User: How does a nanobody grip a largely helical surface where greasy leucine and isoleucine side chains lie among charged glutamate, aspartate and arginine? The target is a DUF4224 domain-containing protein.

Target sequence: MGLVLSRVELKELTGCARRASQRQHLDALGIPYRVKADGWPVVLRQAAIEALGGDAANDAHNEEASIDMGFLDS

Starting nanobody: QWQLVESGGGLVQAGGSLRLSCTASGFTFSTHIMGWYRQTAGNEREWVAFIFGSESVDYADSVKGRFTISRDNAKNTVYLQMNSLKPEDTAVYYCAAWDTSGSIVRHWGQGTPVTVSS

Backbone model:
């Protein structure tokens, strides 16, 4: 797989198609990214894997996520 | 509500194969990242594989070349084909789905136990 997420993968990760919305969601998800000159975010595949698979994610428990779980664990 | 139901676990000899399935409901399956984890007694759950809705995949180093994750978006099902199984693969295997609309929230299935005997 590529070193960075594709635009399709990035859309799936953020749930957003527009670059400004993608950046806002990456900020909310706590996933590090860089911004290209045209405003599109660039996310390393390893950063996404760590955020999804590591301590960044909260576990669902009747859905009301604790304020400190996902944000602080990223 | 998000539901994940795993099946396909069991007892198998080392060198053998198993195929796990996880059927999902309550969300738009085709656009969400899915994955598999496994857990042994006394340890944290260990990531095994991710699959994007676009079917891009990523694997933990310990399973590369032996395990294959796939999905069937028409059936809302993600699979884990486990080949060349080793006793070290013995664990409870969990299907996971990620809700990333706010903070990252993982939804888990009930788990399906896999035992690999020597």
């Amino acid at each position: 797989m590529g070193l960075v997420l594709s635009r399709v993968e990035l859309k799936e990760l953020t749930g957003c198609a527009r670059r400004a919305s993608q950046r806002q969601h990456l900020d909310a998800l706590g996933i590090p990214y860089r911004v290209k000159a045209d405003g599109w975010p660039v996310v390393l595949r390893q950063a996404a894997i760590e955020a999804l698979g590591g301590d960044a994610a909260n576990d669902a428990h009747n859905e009301e996520a604790s304020i400190d779980m996902g944000f602080l664990d990223s | 509500q998000w539901q994940l139901v795993e099946s396909g676990g069991g007892l198998v000899q080392a060198g053998g194969s198993l195929r796990l399935s996880c059927t999902a409901s309550g969300f738009t399956f085709s656009t969400h990242i899915m994955g598999w984890y496994r857990q042994t007694a006394g340890n944290e759950r260990e990531w095994v594989a991710f699959i994007f809705g676009s079917e891009s995949v990523d694997y933990a180093d310990s399973v590369k070349g032996r395990f294959t994750i796939s999905r069937d978006n028409a059936k809302n099902t993600v699979y884990l084909q486990m080949n060349s199984l080793k006793p070290e693969d013995t664990a409870v295997y969990y299907c996971a789905a990620w809700d990333t609309s706010g903070s990252i929230v993982r939804h888990w299935g009930q788990g399906t136990p896999v035992t690999v005997s020597s």

Reply: It has to cover the hydrocarbon without stranding the charges away from water or a partner. In the starting model, the binder's Ile33, Trp47, Phe50 and Trp98 cover target Leu13, Ile49 and Leu52. CDR2 meets target Glu9, Glu12 and Arg45, while CDR3 reaches target Leu29 and Asp59. Numbering is sequential along each chain, not an antibody scheme. All structures and binding effects here are computed predictions, not laboratory measurements.

User: What does the CDR3 mutation S103P do?

Reply: S103P is predicted to be harmless but no help, so the starting sequence remains the working design. Serine only grazes target Leu29 and Asn58, and proline finds no lasting partner. Elsewhere, the hydrogen bond to the backbone of target Leu52 passes from binder Trp98 to Arg106, and binder Thr100 loses its contacts. Gains and losses may roughly cancel.

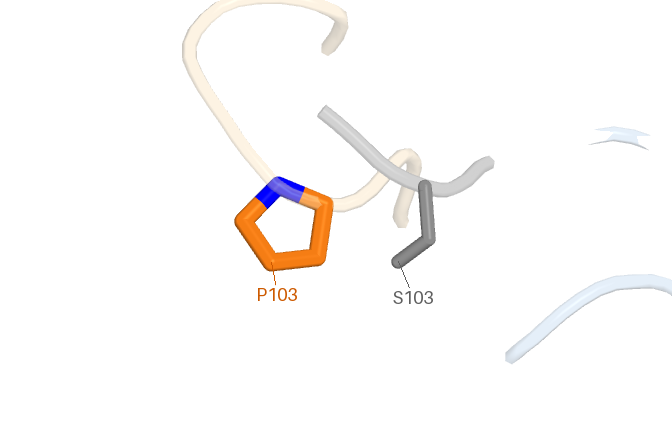
S103P, with the old side chain gray and the new one orange; target residues, blue in close-ups, are too distant to appear here. Each close-up shows one of several predicted models, with close polar atoms joined by dashes; a bond that most other predictions lack is treated as absent in the text.

User: And S101T, in the same loop?

Reply: It makes no real difference in silico and is not kept. Where serine brushes target His25, threonine hydrogen-bonds to it through its backbone, and binder Ser103 gains a bond to target Asn58. Such bonds may be worth little more than the bonds to water they replace.

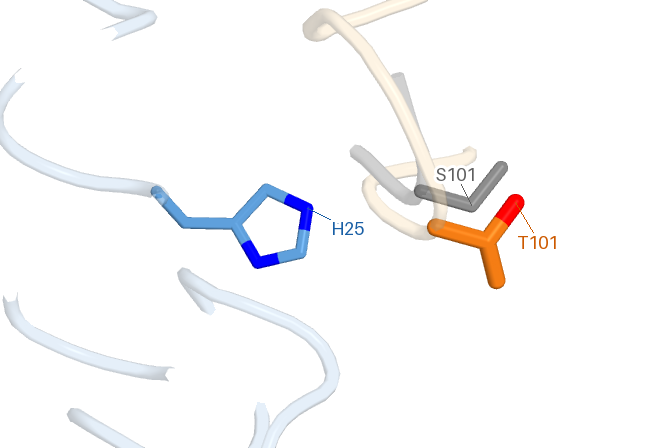
S101T beside target His25.

User: What about F52E with I104Y?

Reply: The pair is disfavored by the calculation. Binder Phe52 lies against target Glu9 and Glu12, and binder Ile104 against target Leu29, Ala51 and Ala57, but the mutant cannot be placed reliably. A glutamate could be repelled by the two acids, or tyrosine could be too bulky; this design cannot separate the two.

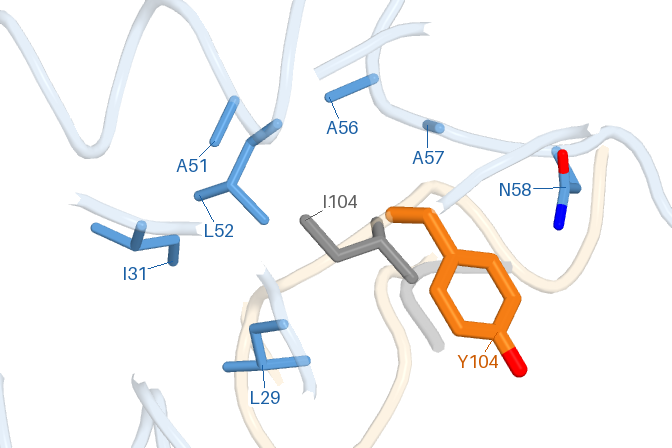
I104Y laid onto the earlier pose, near target Leu29, Ala51, Leu52 and Ala57.

User: How do F52W and W98I fare together?

Reply: They outperform the start in silico, and both enter the working design. Trp52 keeps the contacts with target Glu9 and Glu12 and extends to Leu5, plausibly because its larger ring covers more hydrocarbon. Ile98 only skims target Leu52 and gives up tryptophan's hydrogen bond to that backbone, which binder Arg106 now supplies. The binder's framework residues Tyr37 and Trp47 also settle against target Gly53. Neither mutation can take the credit alone.

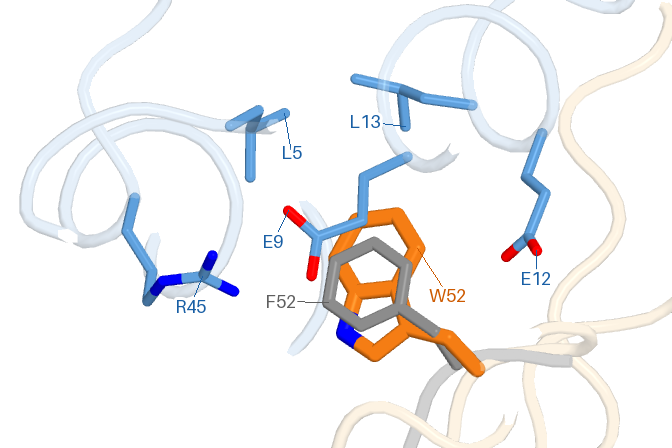
F52W among target Leu5, Glu9, Glu12, Leu13 and Arg45.

User: What happens with I104A?

Reply: The prediction hardly moves, and Ile104 stays. Alanine gives up packing against target Ala51 and Leu52 but makes a backbone hydrogen bond with target Asn58, as does binder Arg106. Binder Ile98 also closes on target Leu52, which may compensate.

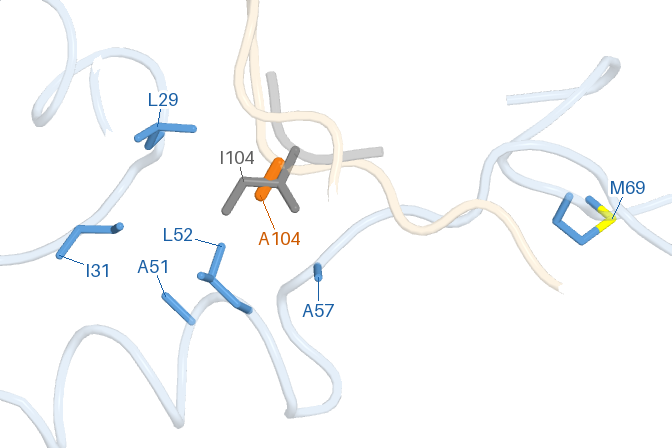
I104A near target Leu29, Ala51, Leu52 and Ala57.

User: And G53A with S101Y?

Reply: This design is level with the working design in silico, so neither mutation is adopted. Binder Ala53 retains the backbone hydrogen bond to target Glu12 and adds packing there, while Tyr101 loses serine's faint touch on target His25. There seems to be room for a methyl at binder position 53.

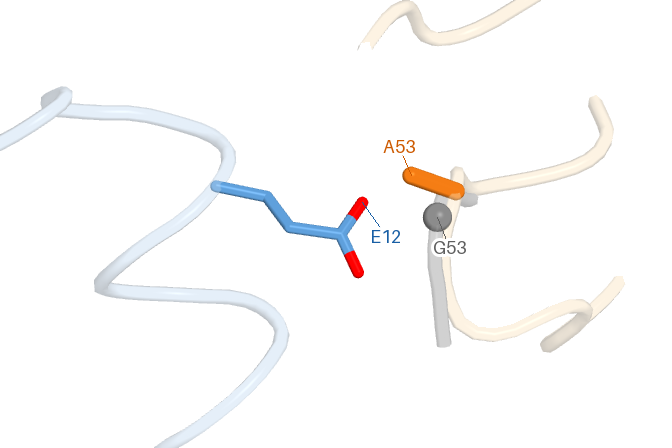
G53A next to target Glu12.

User: What does S103G do?

Reply: S103G is predicted to improve binding and is carried forward. Glycine, like serine, scarcely reaches target Leu29, so its own contacts do not explain the gain. Binder Ile98 now rests on target Leu52, and glycine's backbone freedom may let CDR3 sit more comfortably.

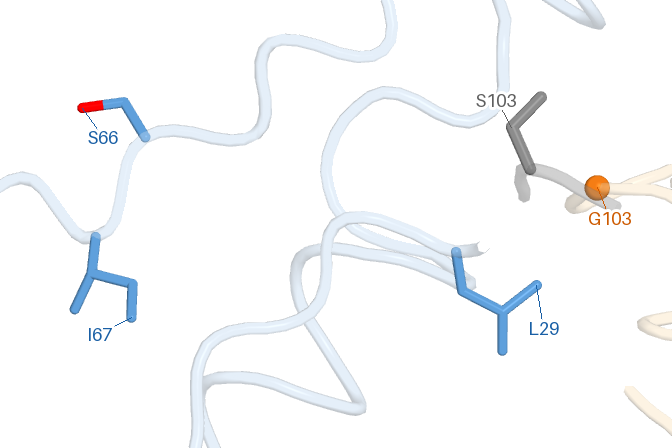
S103G with target Leu29, Ser66 and Ile67.

User: How about W52V with S101H?

Reply: The calculation strongly disfavors them. Binder Trp52 spans target Leu5, Glu9 and Glu12, whereas Ser101 has no stable partner; with both changed, no dependable pose emerges. Losing the broad ring is a likely cause, though histidine may contribute.

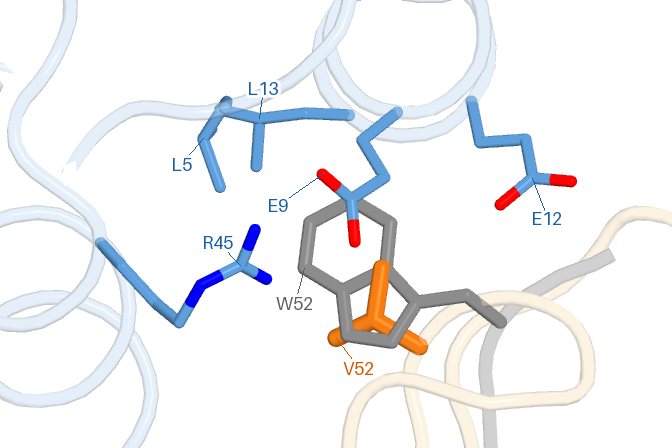
W52V facing target Leu5, Glu9 and Glu12.

User: What about F50N in CDR2?

Reply: F50N underperforms in silico. The phenyl ring covers target Leu52 and Gly53, while asparagine hardly reaches that leucine, and binder Tyr37 also loses target Gly53. A short polar amide is probably a poor cover for this nonpolar patch.

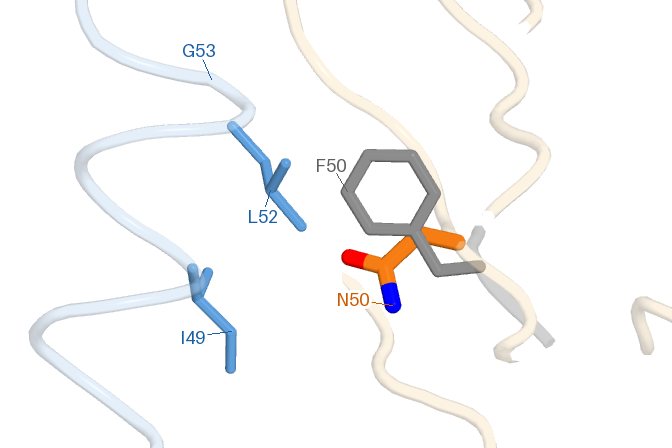
F50N near target Ile49, Leu52 and Gly53.

User: And D58F?

Reply: It is predicted to be very harmful. Binder Asp58 sits against target Ile49 and Arg45, forming a salt bridge with the latter. Phenylalanine touches both, plus target Leu5 and Glu9, but cannot pair with the charge. The pose shifts, and binder Gly53 and Ser56 lose their hydrogen bonds to target Glu12 and Glu9. The added packing apparently cannot replace that polar network.

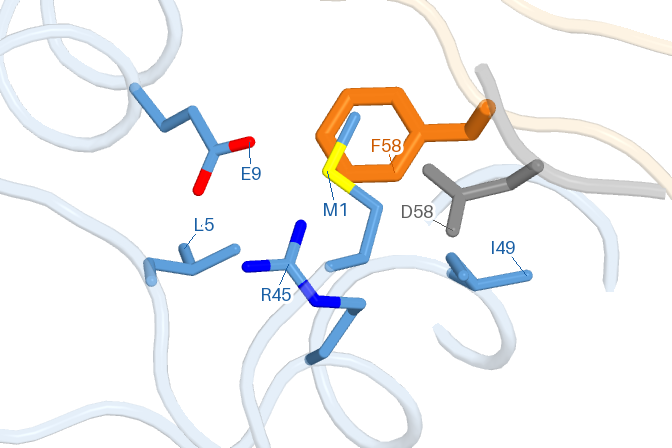
D58F among target Leu5, Glu9, Arg45 and Ile49.

User: What does T100V change?

Reply: T100V is predicted to impair binding. Threonine hydrogen-bonds to the backbone of target Leu13 and leans on Leu29. Valine instead packs against that Leu13 and bonds through its backbone to target His25. Since the two side chains are similar in shape, the missing hydroxyl is the likely cost.

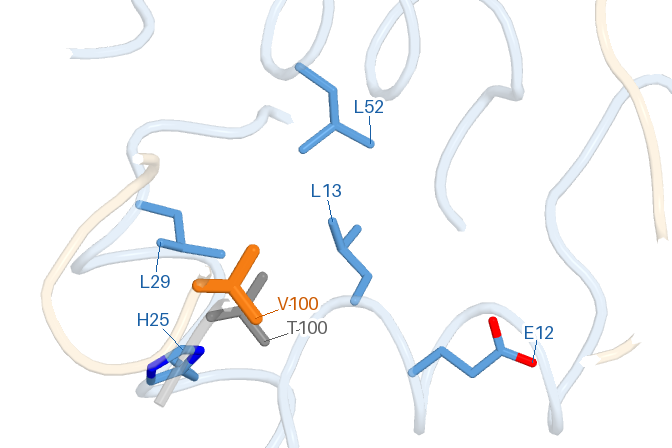
T100V with target Leu13, His25 and Leu29.

User: How does G103V compare?

Reply: It underperforms the working design in silico. Valine gains no steady partner in place of glycine's marginal contact with target Leu29, and binder Ile98 and Thr100 lose their packing on target Leu52 and Leu29. With glycine ahead of serine and proline level with it, loop shape may matter here: a beta-branched residue often suits a turn poorly.

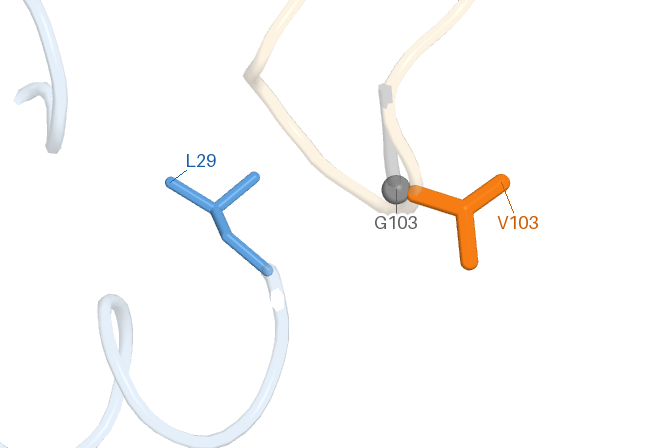
G103V near target Leu29.

User: What about W52S by itself?

Reply: A large loss of binding is predicted. The ring's contacts with target Leu5, Glu9 and Glu12 give way to a complex too uncertain to interpret. As a single mutation, this points directly to binder position 52, where serine is probably too small to cover the surface.

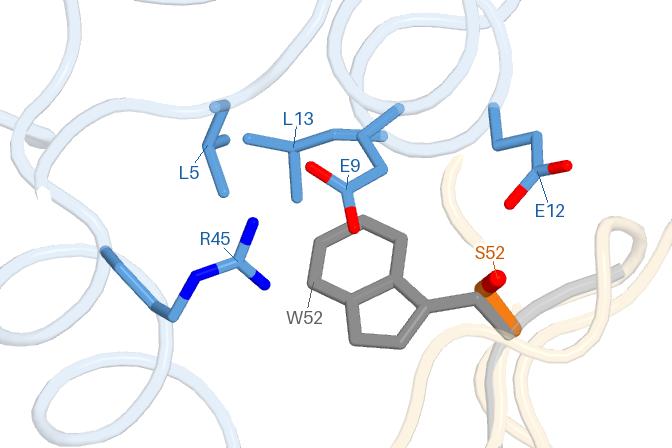
W52S laid onto the earlier pose, with target Leu5, Glu9 and Glu12.

User: And D58L?

Reply: D58L is heavily disfavored by the calculation. Leucine is close to aspartate in size but cannot form the salt bridge to target Arg45, and the model finds no convincing placement. Together with D58F, this suggests that the charge matters.

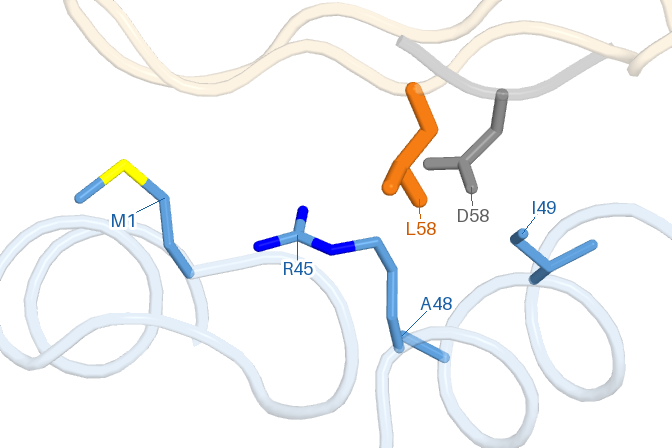
D58L near target Met1, Arg45, Ala48 and Ile49.

User: What does H32R do in CDR1?

Reply: H32R is predicted to be helpful and joins the working design. Neither histidine nor arginine holds a contact with the target, although neighboring binder Ile33 gains packing on target Glu12. Longer-range attraction to the target's acids is conceivable, but the contacts do not establish a cause.

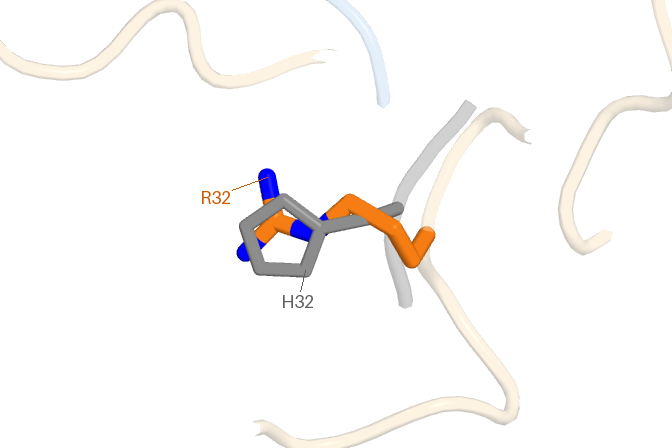
H32R, with no target residue near enough to draw.

User: With Arg32 in the binder, how does W52S fare?

Reply: It underperforms severely in silico. Without the indole across target Leu5, Glu9 and Glu12, there is again no trustworthy pose, so the arginine does not appear to compensate.

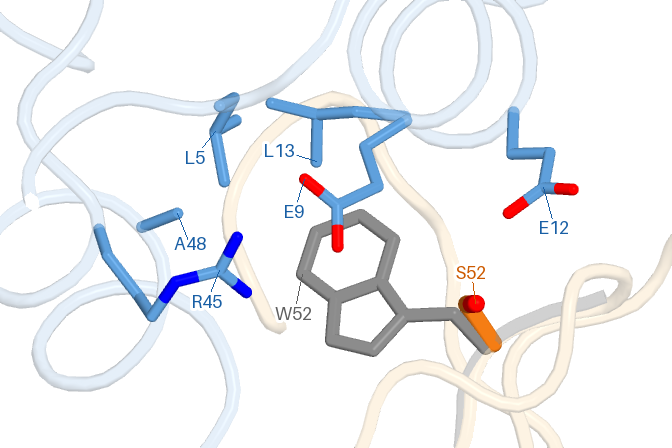
W52S overlaid on the earlier pose, near target Leu5, Glu9, Glu12 and Ala48.

User: What about S56V?

Reply: S56V is predicted to impair binding sharply. Serine touches target Met1 and hydrogen-bonds to Glu9, whereas valine ends up against target Val42 in a shifted pose. The hydroxyl's bond to the carboxylate may help hold CDR2 in register.

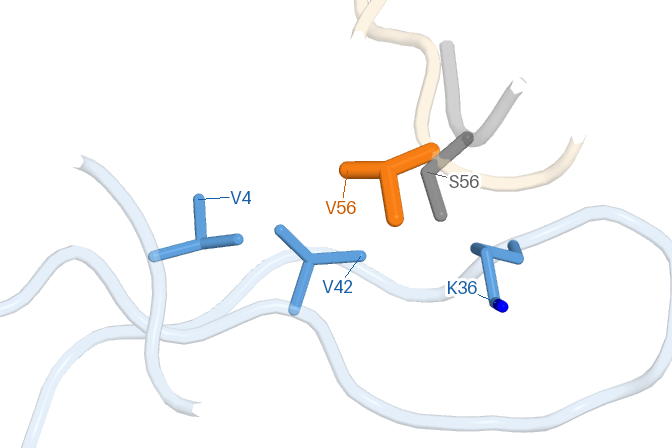
S56V, with the old binder laid onto the new pose, near target Val4, Lys36 and Val42.

User: And T100W with S101H?

Reply: This design falls far behind in silico. Trp100 lies against target His25 and Leu29 but lacks threonine's hydrogen bonds to target Leu13 and His25. Binder residue 101 trades a glancing contact with target His25 for one with Glu64. The pose moves, and binder Arg106 loses its salt bridge to target Asp59. Bulk at position 100 could be responsible, but S101H is never tested alone.

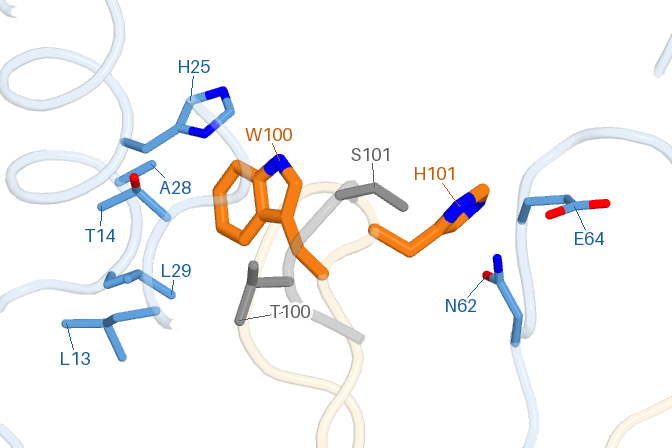
T100W and S101H among target Leu13, His25, Leu29 and Glu64.

User: What does D58W do?

Reply: The calculation disfavors it. Tryptophan keeps contact with target Arg45 and Ile49, adds Leu5 and Ala48, and hydrogen-bonds to Glu9. However, the salt bridge is gone, and binder Trp52 loses target Leu5. Wider contact again seems a poor exchange for the charge pair.

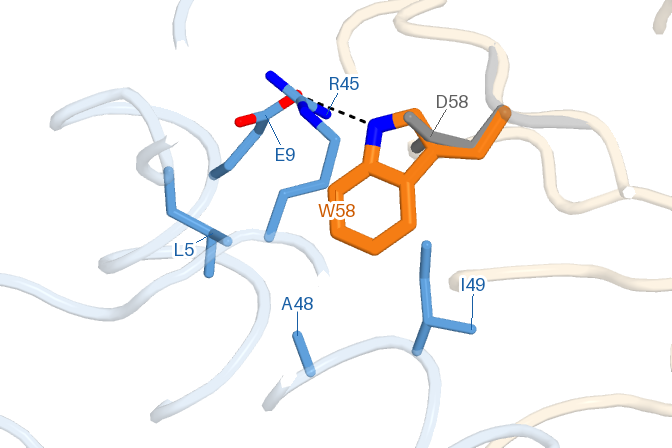
D58W, with the old binder laid onto the new pose, near target Leu5, Glu9, Arg45, Ala48 and Ile49.

User: Which design comes out best overall?

Reply: The one carrying H32R, F52W, W98I and S103G. It far outperforms the start in silico, and its interface is modelled with confidence.

Final sequence: QWQLVESGGGLVQAGGSLRLSCTASGFTFSTRIMGWYRQTAGNEREWVAFIWGSESVDYADSVKGRFTISRDNAKNTVYLQMNSLKPEDTAVYYCAAIDTSGGIVRHWGQGTPVTVSS

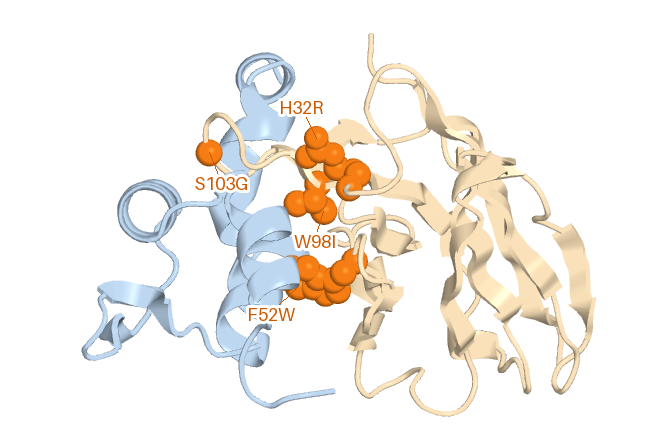
The final complex, with the target pale blue, the binder pale orange and the side chains that differ from the start as orange spheres.

User: So what does this target want from a binder?

Reply: The predictions favor a CDR2 that combines broad rings with specific polar partners. That means a large aromatic at binder position 52 over target Leu5, Glu9 and Glu12, and Phe50 on the patch around target Leu52. It also means binder Asp58 paired with target Arg45, binder Ser56 bonded to target Glu9, and the loop's backbone bonded to target Glu12.

In CDR3, they favor Thr100 bonded to the backbone of target Leu13 and glycine at 103, while position 104 tolerates alanine. In the final model, binder Ile98 and Arg106 meet target Leu52, and that arginine pairs with target Asp59. Arginine is also preferred at binder position 32, without direct contact.

They disfavor small side chains at binder position 52, a short polar one at 50, valine at 56, 100 or 103, and hydrophobic replacements for Asp58, even those that touch more of the target.